# Designing a minibinder against the helical face of FlgC

The binder covers a surface of the flagellar basal-body rod protein FlgC formed by two helical stretches and a short loop. Leucine, methionine, isoleucine and alanine side chains make much of this surface nonpolar, with polar and charged groups among them. The binder is a 68-residue helical miniprotein that meets it with helices 1 and 2.

Target sequence: MPSLMNIFDVAGSAMSAQSERLNVTASNLANADSTTGPDGQPYKAKQVVFAVNPLGGARTASGQQVGGVRVTGVVDDPTPMKTTYDPSNPAANSDGYVTMPNVDPVQEMVNMISASRSYQANVETLNTAKNLMLKTLTIGT

Starting binder: DEEEFKKIFERIMDAMRKYIRKESDKKLRKIYLPLYKEFFGNFKKIMGGDDEDEEEEYDEFVKEMESQ

Modelled complex:
């Protein structure tokens, strides 16, 4: 049976993953109009890659493997870049077209809300597990 | 641990406010503003409502946007 410590490790890894998702989404939104970055290229939206931990998620003192997730990397969003006709833009090509970041601000804001809700749910899970553990210690005799 | 999370949330809210202010299409503002309000509500629940500076910034921003 998984212990209450396993629940803390699983919830903690999930909270860390949602924090990284929020950070990536914040970067995407901040760069939604970045047609020319420091390297002269338009910003490409990023997405977080999650995996079941290949070494077995959160670890326990017994070495028992539990289901957890972690961020394995940040990769480019495969969504095609947008082009728009704006010949007055300094980033426009010879035809007057600008390559825009593949960021949808509404979708990023919805993703931020989803990630914040998931983070809150994990906080509540941790609090519930803590309270259950305290009650088990007081009742179990 | 919650201090790092607070900084991330403050960055996001600042980015949202800047983006919504730049939007001239009132139809899109009607979409964006409720999303900002919901995100701030989640921040308050997580932080326990202790951030008076962010609450004041929120109230001023919402009043500004709704007056347009």
């Amino acid at each position: 049976m998984p212990s209450l410590m396993n629940i803390f490790d699983v919830a903690g890894s999930a909270m860390s993953a949602q924090s990284e998702r929020l950070n990536v989404t914040a970067s995407n939104l901040a760069n939604a109009d970045s047609t020319t970055g420091p390297d002269g290229q338009p910003y490409k939206a990023k997405q977080v890659v999650f995996a079941v931990n290949p070494l077995g998620g959160a670890r326990t003192a017994s070495g028992q493997q539990v289901g957890g997730v972690r961020v394995t990397g940040v990769v480019d969003d495969p969504t095609p870049m947008k082009t728009t006709y704006d010949p007055s833009n300094p980033a426009a090509n010879s035809d007057g077209y600008v390559t825009m970041p593949n960021v949808d601000p509404v979708q990023e804001m919805v993703n931020m809300i989803s990630a914040s809700r998931s983070y809150q749910a994990n906080v509540e899970t941790l609090n519930t597990a803590k309270n259950l553990m305290l009650k088990t210690l007081t009742i179990g005799t | 641990d919650e201090e790092e999370f607070k900084k991330i949330f403050e960055r996001i809210m600042d980015a949202m406010r800047k983006y919504i202010r730049k939007e001239s299409d009132k139809k899109l503002r009607k979409i964006y503003l409720p999303l900002y309000k919901e995100f701030f509500g989640n921040f308050k629940k997580i932080m326990g409502g202790d951030d008076e500076d962010e609450e004041e910034e929120y109230d001023e921003f919402v009043k500004e946007m709704e007056s347009q």

All structures and binding effects here are computed, not measured, and may be mistaken. Each design makes a substitution in the binder and is compared with the baseline, the best sequence up to that point.

## Design 1: E38W

Glu38, on binder helix 2, lies against target Ile113 and forms a salt bridge with target Arg117. With tryptophan here, the design underperforms in silico and is dropped.

No reliable bound arrangement emerges, so the new contacts are unknown. Tryptophan cannot pair with arginine's charge as a carboxylate does, and its bulk may also be hard to fit.

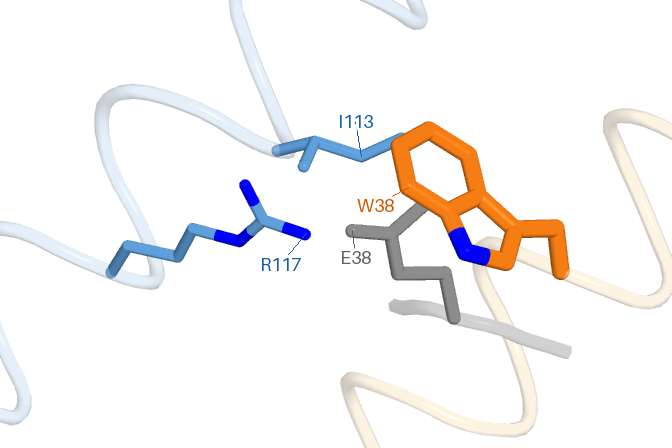
E38W beside target Ile113 and Arg117, with the old side chain in gray, the new one in orange and target residues in blue. Here and below, any dashes link polar atoms that lie close in one sampled model; the text goes by what most predictions agree on, which may be fewer bonds.

## Design 2: I12A

Ile12, on binder helix 1, touches target Leu22, Ala26 and Met112. Trimming it to alanine scores far above the starting design, and I12A becomes the baseline.

Ala12 still meets Leu22 and Met112 but no longer reaches Ala26. Contacts spread along the helix: binder Phe5 gains target Ser19, binder Ala15 gains target Ala30, and binder Ile20 gains target Met109. On helix 2, binder Ile31 loses target Val106. The branched isoleucine probably acts as a spacer, and removing that bulk lets helix 1 settle closer along its length.

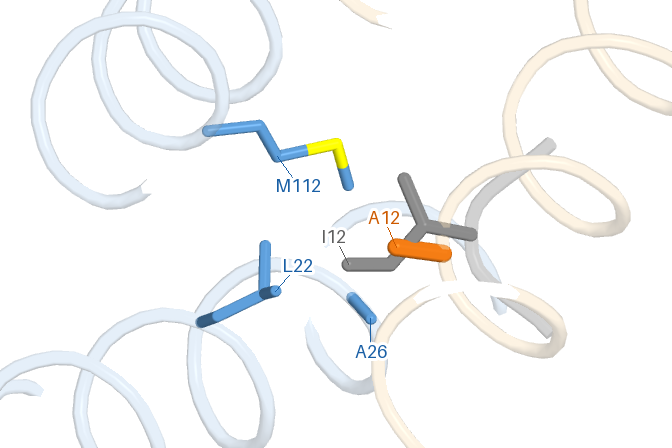
I12A with target Leu22, Ala26 and Met112.

## Design 3: R11Y

In the new baseline, Arg11 on binder helix 1 has no persistent target contact, although it hydrogen-bonds to target Asn23 in the starting design. Tyrosine scores level with the baseline and is not kept.

Tyr11 rests against target Ala26 and Ser27 and hydrogen-bonds to the serine. These added contacts bring no predicted benefit, perhaps because the position is fairly exposed.

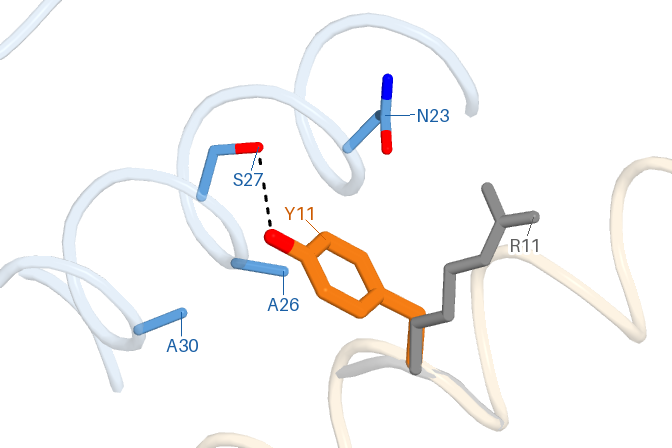
R11Y near target Asn23, Ala26, Ser27 and Ala30.

## Design 4: Y19K

Tyr19, on binder helix 1, contacts target Leu29, Ala32 and Pro105. Changing it to lysine leaves the modelled interface about as good as before, so tyrosine stays.

Lys19 keeps Leu29 and Pro105, gives up Ala32, reaches target Met109 and forms a salt bridge with target Asp33. Binder Tyr32 picks up Pro105, while binder Ile20 loses Met109. Lysine's hydrocarbon stem and charged tip seem to make an even trade for the ring.

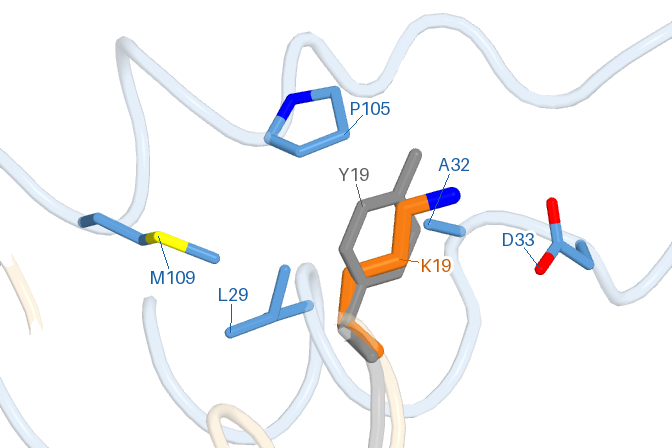
Y19K among target Leu29, Ala32, Asp33, Pro105 and Met109.

## Design 5: F9R

Phe9 on binder helix 1 sits against target Leu22 and Ser116. Arginine in its place is predicted to destabilize the complex and is discarded.

Arg9 only grazes Leu22 and has no contact with Ser116. The likely cost is lost nonpolar packing, together with a charge placed beside a leucine that cannot compensate it.

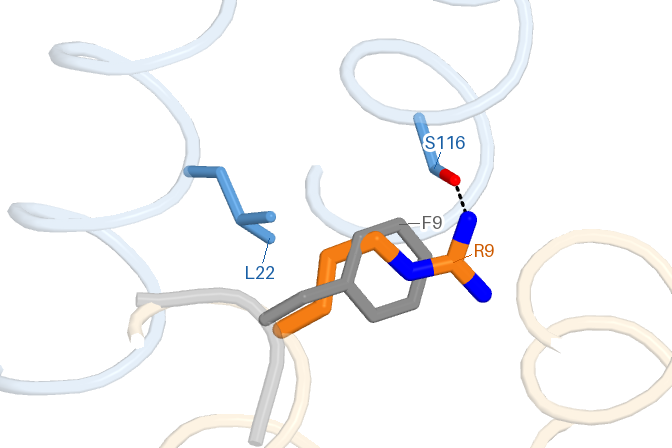
F9R next to target Leu22 and Ser116.

## Design 6: F5M

Near the start of binder helix 1, Phe5 touches target Ser19, Leu22 and Tyr119. Methionine makes no appreciable difference in silico, and the baseline stands.

Met5 retains only Tyr119. The other contacts appear dispensable, possibly because neighboring binder side chains already cover Leu22.

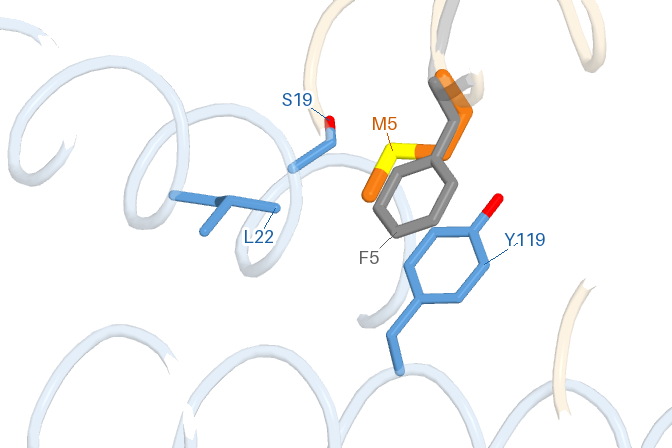
F5M with target Ser19, Leu22 and Tyr119.

## Design 7: K45M

Lys45, on binder helix 2, leans against target Gln120. The methionine design is expected to bind about as well as the baseline and is not adopted.

Met45 makes the same contact, and binder Ile46 gains one with target Ser116. This suggests that lysine's positive charge contributes little here.

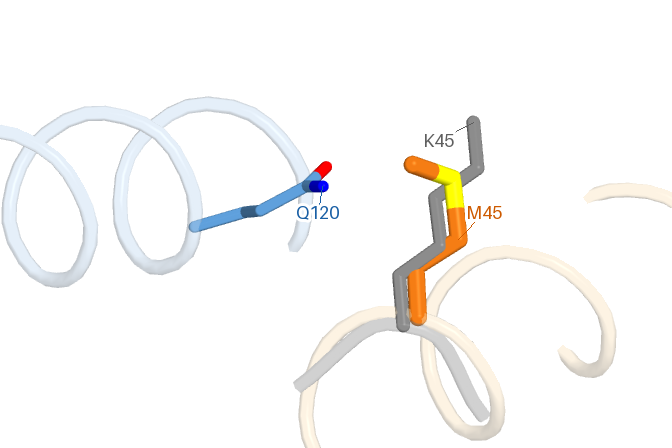
K45M beside target Gln120.

## Design 8: D1S

Asp1, in the loop at the binder's N terminus, has no lasting contact with the target. With serine, the design outperforms the baseline in silico. D1S is carried forward alongside I12A.

Ser1 also stays clear of the target, so contacts do not explain the gain. Serine may suit the start of this helix, or it may help to remove a negative charge next to binder Glu2, Glu3 and Glu4, but both ideas are speculative.

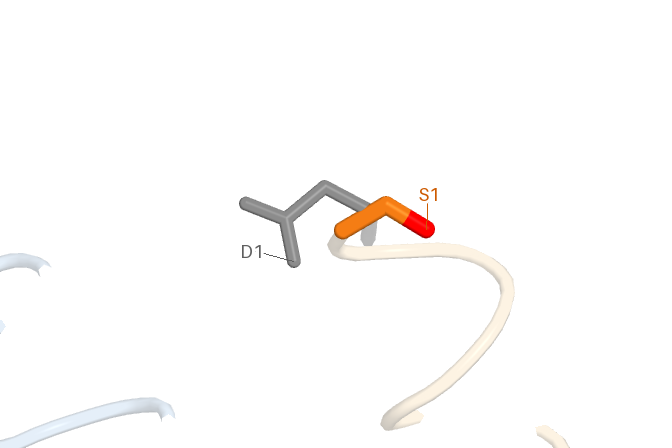
D1S, with no target residue close enough to be drawn.

## Design 9: F9M

Binder Phe9, still against target Leu22 and Ser116, now becomes methionine. The result scores about the same as the baseline, so phenylalanine remains.

Met9 holds Leu22 but not Ser116. Binder Ala12 loses Leu22, and binder Tyr32 gains target Pro105. Taken with F9R, this suggests that the position needs nonpolar contact with Leu22, which does not have to come from an aromatic ring.

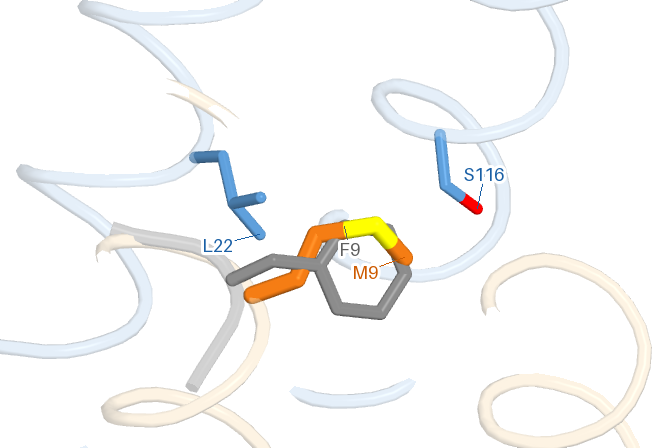
F9M next to target Leu22 and Ser116.

## Design 10: K45V

Valine replaces binder Lys45, whose partner is target Gln120. Predicted binding is essentially unchanged, and the substitution is left out.

Val45 still touches Gln120. Since lysine, methionine and valine all serve, neither charge nor length seems important at this position.

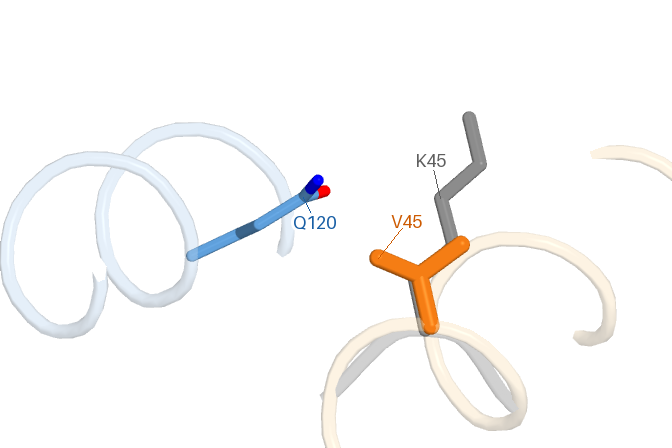
K45V beside target Gln120.

## Design 11: Y19K

This substitution returns on the baseline containing Ser1, where binder Tyr19 again meets target Leu29, Ala32 and Pro105. The modelled interface neither improves nor deteriorates, and tyrosine is retained.

As before, Lys19 contacts target Leu29, Pro105 and Met109 and pairs with target Asp33. Binder Tyr32 gains Pro105 and binder Ile20 loses Met109. This time binder Lys22 also loses its salt bridge to Asp33, so the new lysine may simply take over an existing partner.

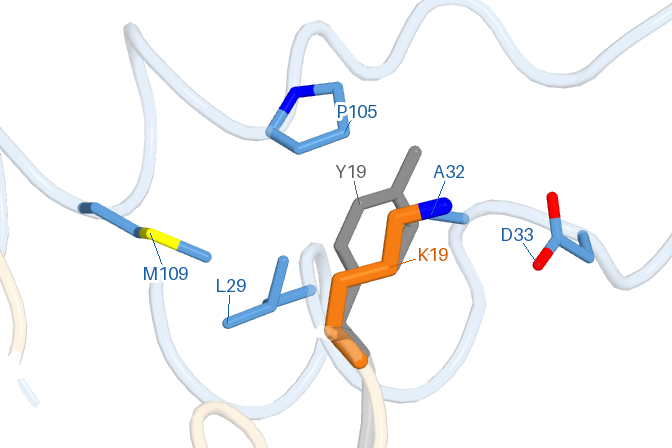
Y19K among target Leu29, Ala32, Asp33, Pro105 and Met109.

## Design 12: R11P

In the current baseline, binder Arg11 hydrogen-bonds to target Asn23 and Ser27. The proline design is expected to be a weaker binder and is set aside.

Pro11 just brushes target Ala26. The losses extend along the helix: binder Phe5 leaves target Ser19 and Leu22, and binder Ile8 leaves Asn23. Proline lacks the backbone NH that a helix relies on, so distortion of helix 1 is a likely cause. That fits better than the loss of arginine alone, which R11Y tolerates.

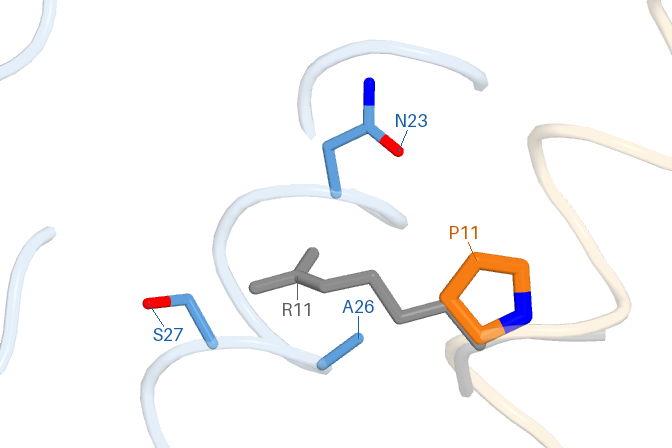
R11P near target Asn23, Ala26 and Ser27.

## Design 13: E52K

Glu52 lies on binder helix 3 and makes no regular contact with the target. Reversing its charge with lysine is neutral in silico, and the baseline is unchanged.

Lys52 does not engage the target either, which is consistent with a position outside the interface.

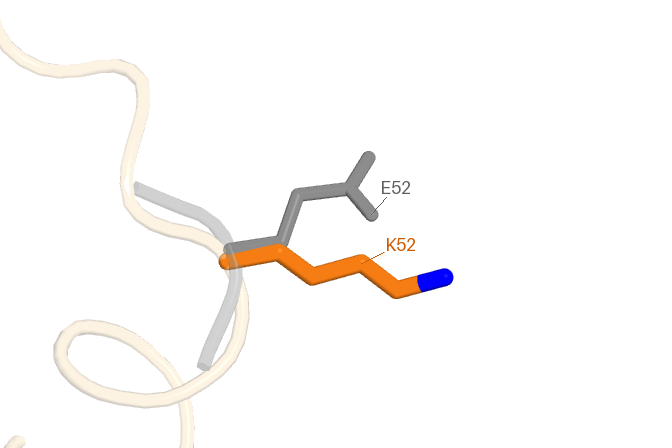
E52K, with no target residue near enough to appear.

## Design 14: R11Y

Tyrosine is tried again at binder position 11, now replacing an arginine that hydrogen-bonds to target Asn23 and Ser27. It scores on a par with the baseline and is not taken forward.

Tyr11 lies against target Ala26 and Ser27 and keeps a hydrogen bond to Ser27, while binder Ala15 loses target Leu29. The Asn23 bond therefore looks replaceable, provided the new residue is compatible with a helix.

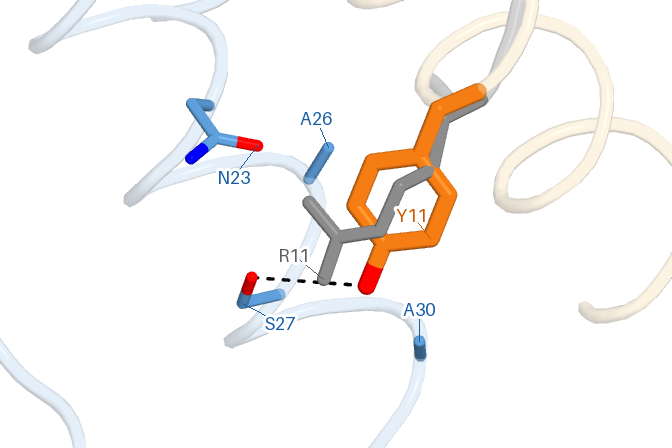
R11Y near target Asn23, Ala26, Ser27 and Ala30.

## Design 15: I46T

Ile46 on binder helix 2 contacts target Ser116, Tyr119 and Gln120. Threonine is predicted to leave the complex about as stable, so isoleucine stays.

Thr46 keeps Tyr119, loses Ser116 and hydrogen-bonds with Gln120, including through the backbone. At this partly polar spot, hydrogen bonding plausibly makes up for the reduced packing.

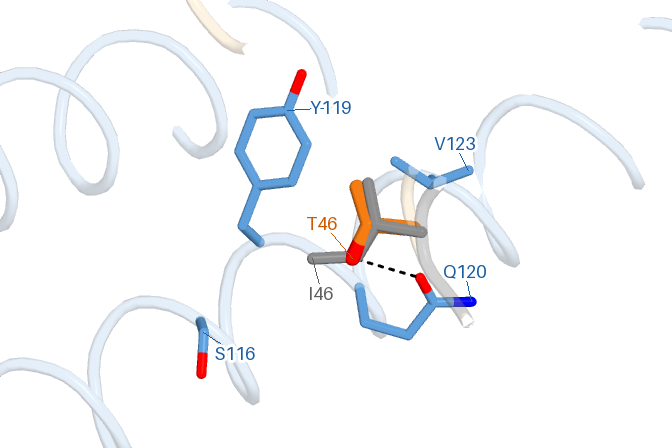
I46T with target Ser116, Tyr119, Gln120 and Val123.

## Design 16: E2W

Glu2, at the beginning of binder helix 1, has no stable target contact. Tryptophan scores roughly even with the baseline and is not kept.

Trp2 only skims target Tyr119, while binder Phe5 loses target Leu22 and binder Ala15 loses target Ala30. The ring seems too peripheral to bury much surface.

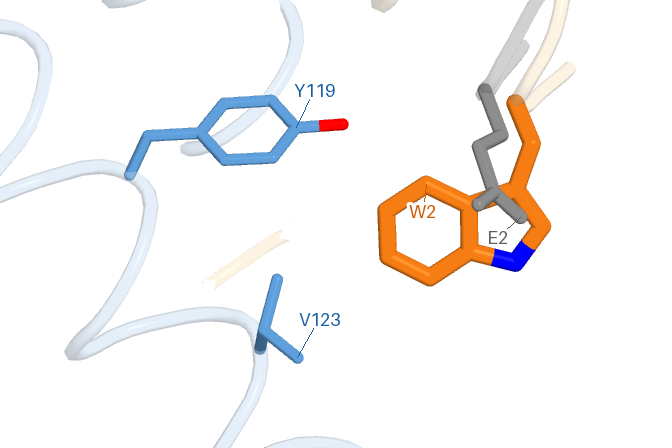
E2W near target Tyr119 and Val123.

## What this FlgC surface wants from a binder

The best design is D1S+I12A. It scores far above the start, with the larger step coming from I12A, and its interface is predicted with confidence.

Final binder: SEEEFKKIFERAMDAMRKYIRKESDKKLRKIYLPLYKEFFGNFKKIMGGDDEDEEEEYDEFVKEMESQ

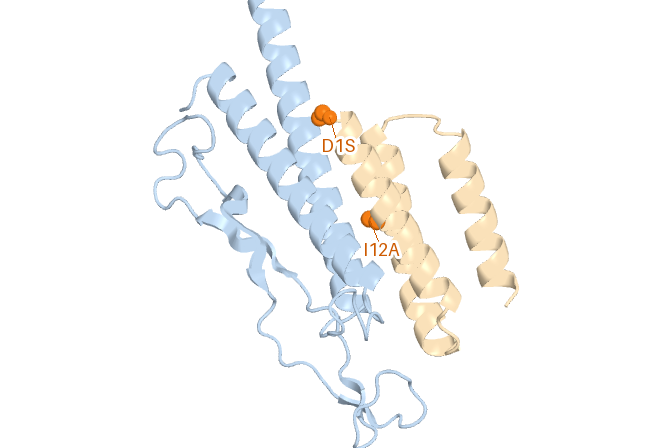
The whole final complex, with the target in pale blue, the binder in pale orange and the D1S+I12A side chains as orange spheres.

The predictions favor a close-fitting nonpolar center over target Leu22, Met109, Met112 and Ile113. Binder position 12 does much better with small alanine than with isoleucine, and position 9 suits a hydrophobic side chain such as phenylalanine or methionine. Binder Ile8, Ala15, Met16, Ile20, Tyr32, Leu35 and Phe39 supply much of the remaining packing, although none is varied here.

Around that center, the models favor keeping binder Glu38 opposite target Arg117. They also show binder Lys22 paired with target Asp33 and binder Asn42 hydrogen-bonded to target Ser116, but the value of those bonds is not tested directly. Serine is preferred to aspartate at binder position 1, for reasons the contacts do not reveal.

Other binder positions leave room for choice: phenylalanine or methionine at 5, arginine or tyrosine at 11, tyrosine or lysine at 19, lysine, methionine or valine at 45, and isoleucine or threonine at 46. New hydrogen bonds or salt bridges at these sites bring no predicted gain. The predictions argue against extra bulk at 12, arginine at 9, proline at 11 in the middle of helix 1, and tryptophan in place of the glutamate at 38.